The target is a nuclear transport factor 2 family protein from an unclassified Pseudomonas: MLTLQIKIRGFDVMTHRIEQRLAVLEAQQAIQALKHRYCQLCDLHYDADAIALLFTEDASWESGGRGRFVGREAIRTFFLGANQLYPWAAHLVLNAIITVNGDEATGQWRMLMPCNVLRDGQSVGVLQCSEYQERYQCVDGAWLIKCLIVTHRRIESRFTAWE

The starting design is an 83-residue minibinder: MKKKKLKKAIKSGAPFKISLMAYALSDTKEEAKELLKEVIKGDLSKKKIKATFELVDEMFSEDAGFGGVSEDNVEDFLIGMPS

Predicted complex (target, then binder):
Amino acid sequence: MLTLQIKIRGFDVMTHRIEQRLAVLEAQQAIQALKHRYCQLCDLHYDADAIALLFTEDASWESGGRGRFVGREAIRTFFLGANQLYPWAAHLVLNAIITVNGDEATGQWRMLMPCNVLRDGQSVGVLQCSEYQERYQCVDGAWLIKCLIVTHRRIESRFTAWE
Amino acid sequence: MKKKKLKKAIKSGAPFKISLMAYALSDTKEEAKELLKEVIKGDLSKKKIKATFELVDEMFSEDAGFGGVSEDNVEDFLIGMPS
Repeated sequence: MLTLQIKIRGFDVMTHRIEQRLAVLEAQQAIQALKHRYCQLCDLHYDADAIALLFTEDASWESGGRGRFVGREAIRTFFLGANQLYPWAAHLVLNAIITVNGDEATGQWRMLMPCNVLRDGQSVGVLQCSEYQERYQCVDGAWLIKCLIVTHRRIESRFTAWE
Repeated sequence: MKKKKLKKAIKSGAPFKISLMAYALSDTKEEAKELLKEVIKGDLSKKKIKATFELVDEMFSEDAGFGGVSEDNVEDFLIGMPS
């Protein structure tokens, strides 16, 4: 009787540890999908409404000391018409480091972003070498972006547009 | 001269660029908004007009971080926004 109770308790502890490890892996996968969806929506002509829904209601978007928008509505408004400034872009994110702690997480990303920008009515090719520092929050079972900070490490201009 | 630069930015059709130029041309939120009212003559949809004025509010808010922009560097400032 006592030996069986000890074995059942040991099984419950092992099952709990496995479930916790799976929850972390599932959260990491969901956060990668979230970030990839952000990049996809930007590259599909910056659908401002869809992009804004990836953020928490009180989220922020910031370009390292060059502008900060707070709240989902401000973020949506910032992205409105962005495709007319960036008619073509490829957000190629890599080297993710994602740390999960319960319903919160952080992510670091590197990015290579070839893009075309309109400058004085002319499309100019640019290559951005950037990084993201991000925070995420699980809200009602869905991971959302709580804070996005992009920092540009290098920006190279070309005469010829990419596409 | 201010109105000409802002009219050029309006042609982009992008609320962020238009608001950034109005911000760069102005010392106060009220000045920027008055300049926008004078220049926008049916060039933008109602949704884009609303967004442009809301972005001016955001740019003049505390800790918004737009202090490095000027009327002469708007195009360079836009590179890397949004990413």

The site on the target includes aromatic residues such as Tyr46, Phe69, Phe78 and Tyr86, aliphatic Leu80 and Leu85, and charged Arg66 and Arg119. All structures and binding effects here are computed predictions, with no experimental measurement behind them. Each mutant carries one change to the binder and is compared with the baseline, the best design so far.

Q: Binder Phe77, in helix 5, packs against target Arg66. What does p.Phe77Tyr do?

A: It is predicted to be strongly deleterious, and the mutant has no reliable docked position. The added hydroxyl may be hard to accommodate, though the contacts cannot confirm this.

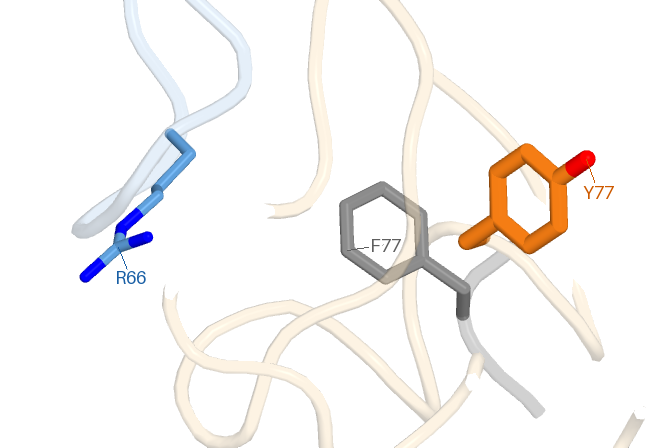
The p.Phe77Tyr change beside target Arg66, with the old side chain gray, the new one orange and target residues blue. Throughout, dashed lines are the polar contacts of just the one model drawn; the text counts only contacts that most of the models share.

Q: Binder Leu55, in helix 4, rests on target Phe69, Thr77 and Phe78. How does p.Leu55Ser fare?

A: The modelled interface deteriorates sharply. No dependable binding arrangement emerges, probably because small, polar serine cannot fit this largely nonpolar patch as leucine does.

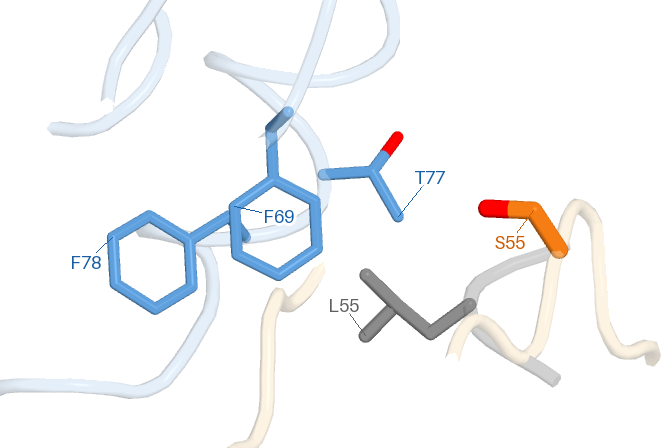
The p.Leu55Ser mutant laid onto the earlier design's pose, with target Phe69, Thr77 and Phe78.

Q: Binder Pro15, in helix 2, leans on target Leu80. What follows from p.Pro15Ala?

A: A strongly deleterious effect is predicted. Alanine only grazes Leu80, suggesting that the proline ring supplies useful packing, and perhaps backbone rigidity too.

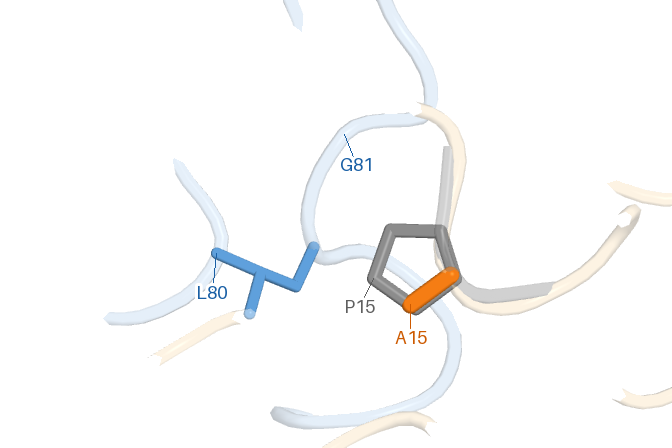
The p.Pro15Ala change near target Leu80 and Gly81.

Q: Binder Glu58, in helix 4, lies against target Phe69 and Ala74. What is the effect of p.Glu58Leu?

A: The modelled interface improves, and this mutant becomes the baseline. Leucine touches the same residues, whose nonpolar side chains probably suit it better than a carboxylate. Elsewhere, binder Lys47 no longer sits near the like-charged target Arg76, which may help, while binder Leu55 loses contact with target Phe78.

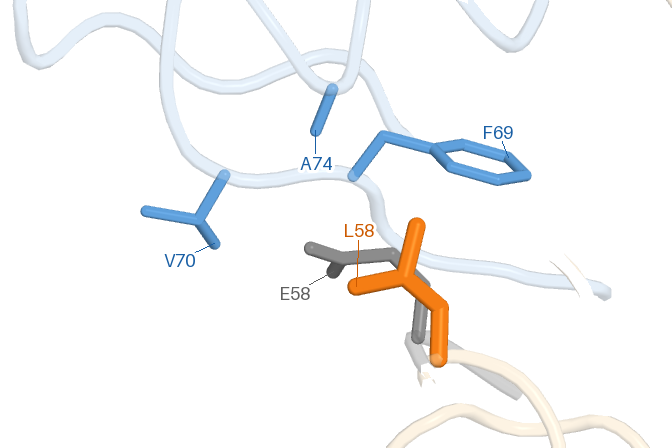
The p.Glu58Leu change with target Phe69, Val70 and Ala74.

Q: In the new baseline, binder Phe77 both packs on target Arg66 and hydrogen-bonds to it through the backbone. What about p.Phe77Leu?

A: This change is predicted to be deleterious. Leucine hardly reaches Arg66, and binder Leu58 comes away from target Phe69. Taken with the tyrosine result, this suggests a preference for a flat ring without a polar tip.

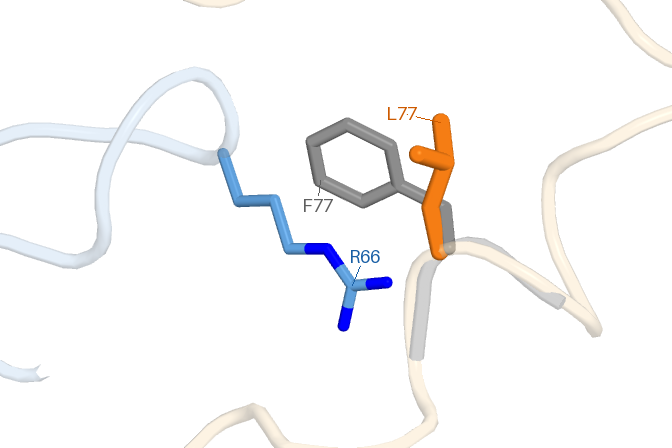
The p.Phe77Leu change next to target Arg66.

Q: Binder Ser83 ends the C-terminal loop. It forms backbone hydrogen bonds with target Tyr38 and Tyr132, hydrogen-bonds to Gln128 and packs on Val150. How does p.Ser83Ala compare?

A: It is predicted to be neutral, so serine stays. Alanine loses the Gln128 bond but keeps the other contacts, implying that the hydroxyl contributes little.

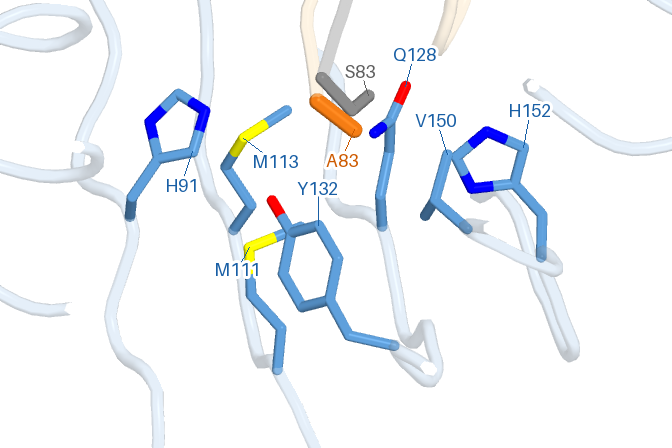
The p.Ser83Ala change among target residues including Gln128, Tyr132 and Val150.

Q: Binder Ala14, in the loop before helix 2, touches target Leu85. What happens with p.Ala14Lys?

A: The modelled interface deteriorates greatly, and the binder cannot be placed with confidence. Lysine may simply be too large for the space beside Leu85.

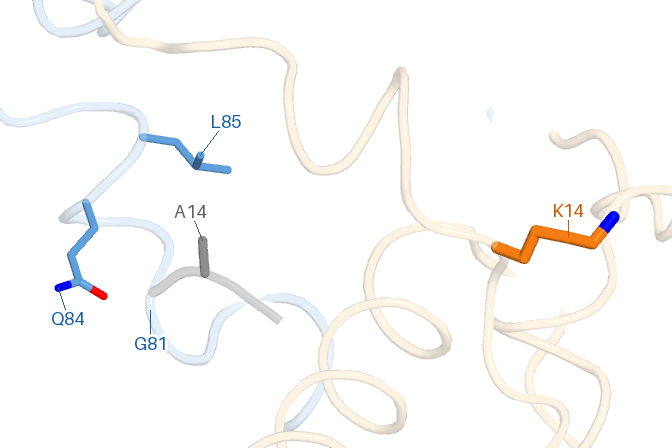
The p.Ala14Lys mutant laid onto the earlier design's pose, with target Gly81, Gln84 and Leu85.

Q: Binder Leu55 now packs on target Thr77. What does p.Leu55Met bring?

A: The prediction is a strongly deleterious one. Methionine touches both Thr77 and Phe78 of the target, while the salt bridge from binder Asp76 to target Arg119 disappears. The local contacts do not explain so large a decline, but with serine also faring badly, leucine's particular shape may matter.

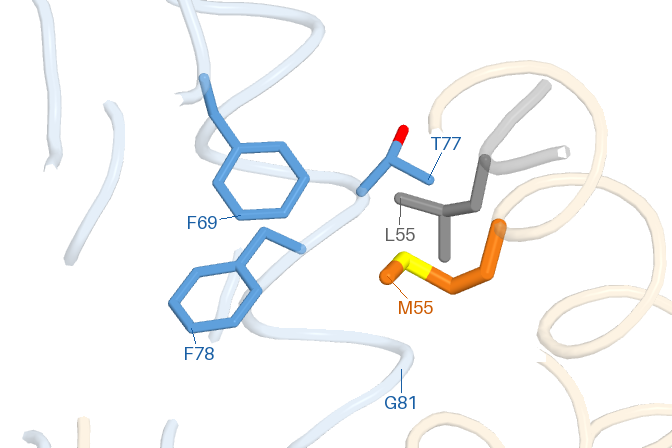
The p.Leu55Met change with target Phe69, Thr77, Phe78 and Gly81.

Q: Binder Leu78, in helix 5, makes a backbone hydrogen bond with target Tyr86. How does p.Leu78Tyr turn out?

A: It is predicted to be highly deleterious, leaving the docking uncertain. A backbone bond does not by itself require leucine, so the contacts give no clear cause; crowding by the ring is one possibility.

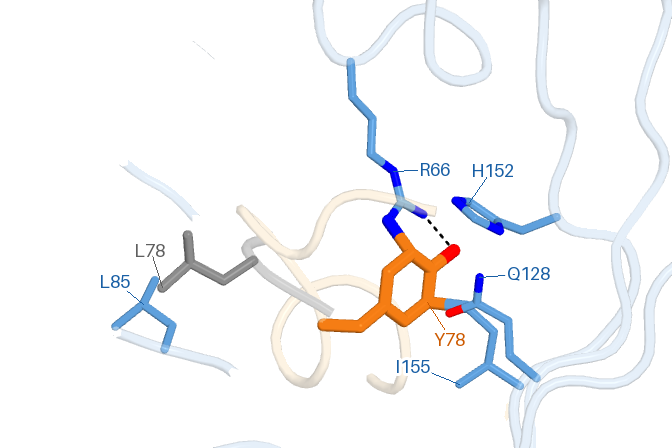
The p.Leu78Tyr change with target Arg66, Leu85, Gln128, His152 and Ile155.

Q: Binder Ser83 still contacts target Tyr38, Gln128, Tyr132 and Val150. What is predicted for p.Ser83Leu?

A: The modelled interface deteriorates severely. Leucine keeps the backbone bonds but leaves Gln128 and Val150 to pack on target Tyr46, Trp61, Phe78 and Tyr86. Binder Pro82 shifts from target Tyr86 toward Val150 and His152, and binder Ala14 loses target Leu85. Since alanine is tolerated, the likely problem is bulk that displaces the loop.

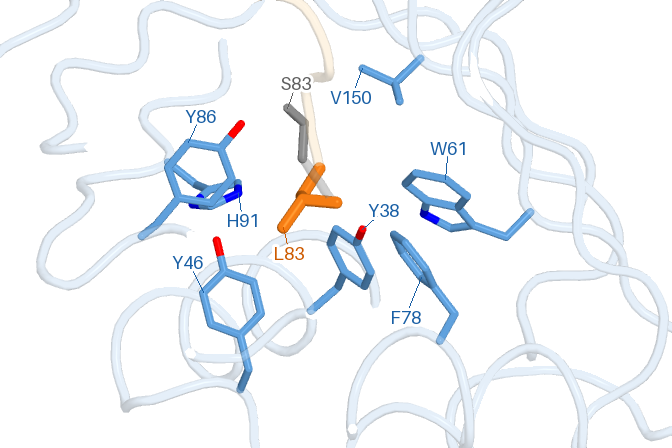
The p.Ser83Leu change among target residues including Tyr38, Tyr46, Trp61, Phe78 and Tyr86.

Q: Binder Pro82, in the same loop, sits against target Tyr46, Phe78, Phe79, Ala82 and Tyr86. What comes of p.Pro82Phe?

A: The change is predicted to be beneficial and joins Leu58 in the baseline. Phenylalanine retains those contacts, reaches target Leu85 and makes a backbone hydrogen bond with Tyr46. Its larger ring probably fills this aromatic pocket more completely.

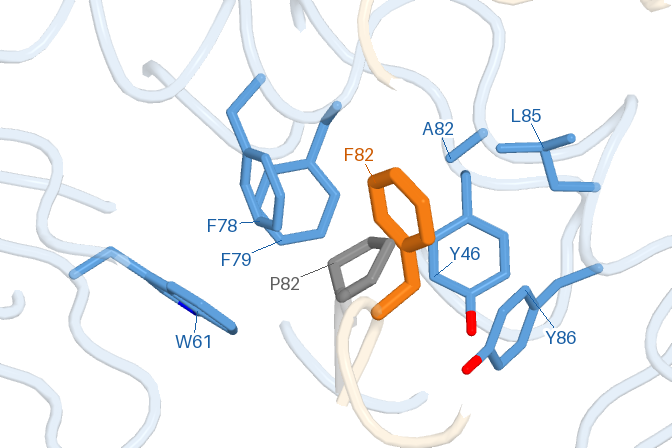
The p.Pro82Phe change with target Tyr46, Trp61, Phe78, Phe79, Ala82, Leu85 and Tyr86.

Q: In this baseline, binder Leu58 only brushes target Phe69 and Ala74. What does p.Leu58Ile do?

A: The modelled interface is essentially unchanged, and leucine is retained. Isoleucine packs more closely on both residues, so shedding glutamate's charge may matter more here than the exact fit.

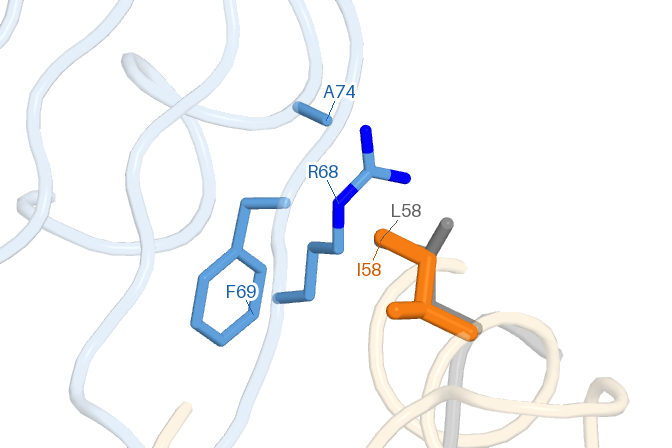
The p.Leu58Ile change near target Arg68, Phe69 and Ala74.

Q: Binder Phe82 packs on target Tyr46, Phe78, Phe79, Ala82, Leu85 and Tyr86, with a backbone bond to Tyr46. How does p.Phe82Arg fare?

A: A large deterioration of the modelled interface follows. Arginine keeps only Tyr86, probably because the nonpolar pocket cannot satisfy its charge. Other contacts rearrange: binder Phe16 gains target Gly81 and Leu85, while binder Lys47 loses its salt bridge to target Asp49.

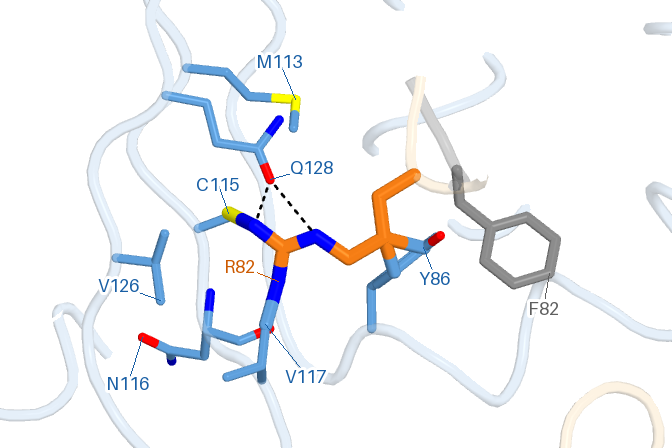
The p.Phe82Arg change with target residues including Tyr86, Met113, Val117 and Gln128.

Q: Binder Ala14 still rests on target Leu85. What is the effect of p.Ala14Ile?

A: It is predicted to be strongly deleterious. Isoleucine touches target Gln84 as well as Leu85, but binder Pro15, Lys17 and Lys47 lose target Leu80, Leu85 and Asp49, respectively. As with lysine, size is the likely obstacle, here apparently nudging the neighbouring helix away.

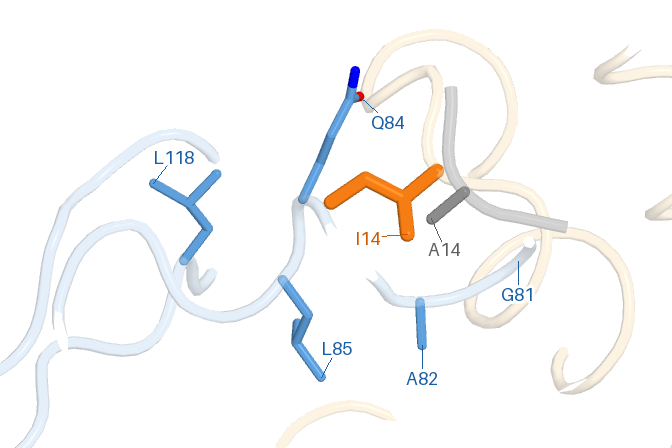
The p.Ala14Ile change with target residues including Gly81, Gln84 and Leu85.

Q: Binder Phe16, in helix 2, packs on target Phe69 and Phe78. What happens with p.Phe16Arg?

A: The modelled interface deteriorates sharply. Arginine packs on Phe78 and hydrogen-bonds to its backbone, but loses Phe69. Despite some new contacts elsewhere, backbone bonds break between binder Ile79 and target Arg66, and from binder Gly80 and Met81 to target Tyr86. A charge in this aromatic cluster seems to unsettle the C-terminal loop.

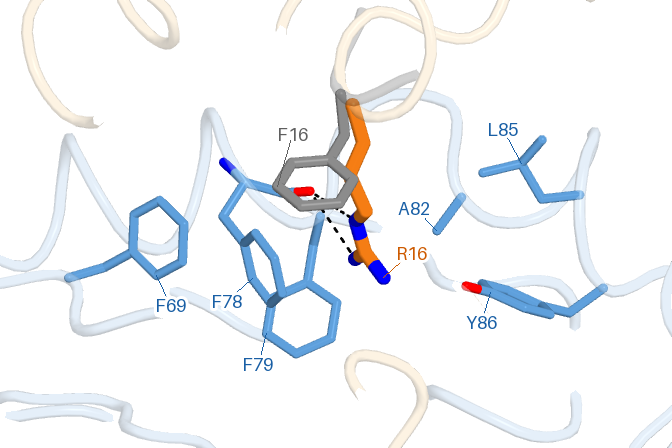
The p.Phe16Arg change with target residues including Phe69, Phe78 and Tyr86.

The best design overall combines p.Glu58Leu and p.Pro82Phe, and its confidently modelled interface is predicted to be far better than the starting one: MKKKKLKKAIKSGAPFKISLMAYALSDTKEEAKELLKEVIKGDLSKKKIKATFELVDLMFSEDAGFGGVSEDNVEDFLIGMFS

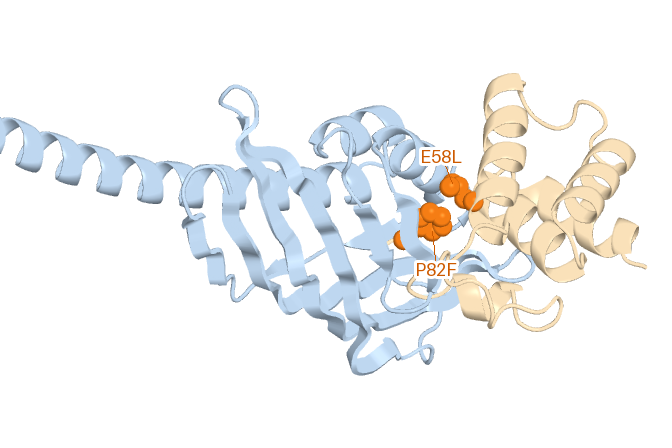
The final complex, with the target pale blue, the binder pale orange and the side chains changed from the start as orange spheres.

Against this target, the predictions favor a binder whose C-terminal residues 77 to 83 hydrogen-bond through the backbone with target residues including Tyr38, Tyr46, Arg66, Tyr86 and Tyr132. Within that stretch, they favor phenylalanine at binder position 82 to fill the aromatic pocket, small serine or alanine at 83, phenylalanine at 77 against target Arg66, and leucine over tyrosine at 78.

A second, largely nonpolar contact area surrounds target Phe69, Phe78, Leu80 and Leu85. Here the predictions favor the binder's small Ala14, rigid Pro15, aromatic Phe16 and branched Leu55, with leucine or isoleucine at 58. They disfavor charge at binder positions 16, 58 and 82, and extra bulk at 14 and 83, where additional local packing can come at the expense of neighbouring contacts.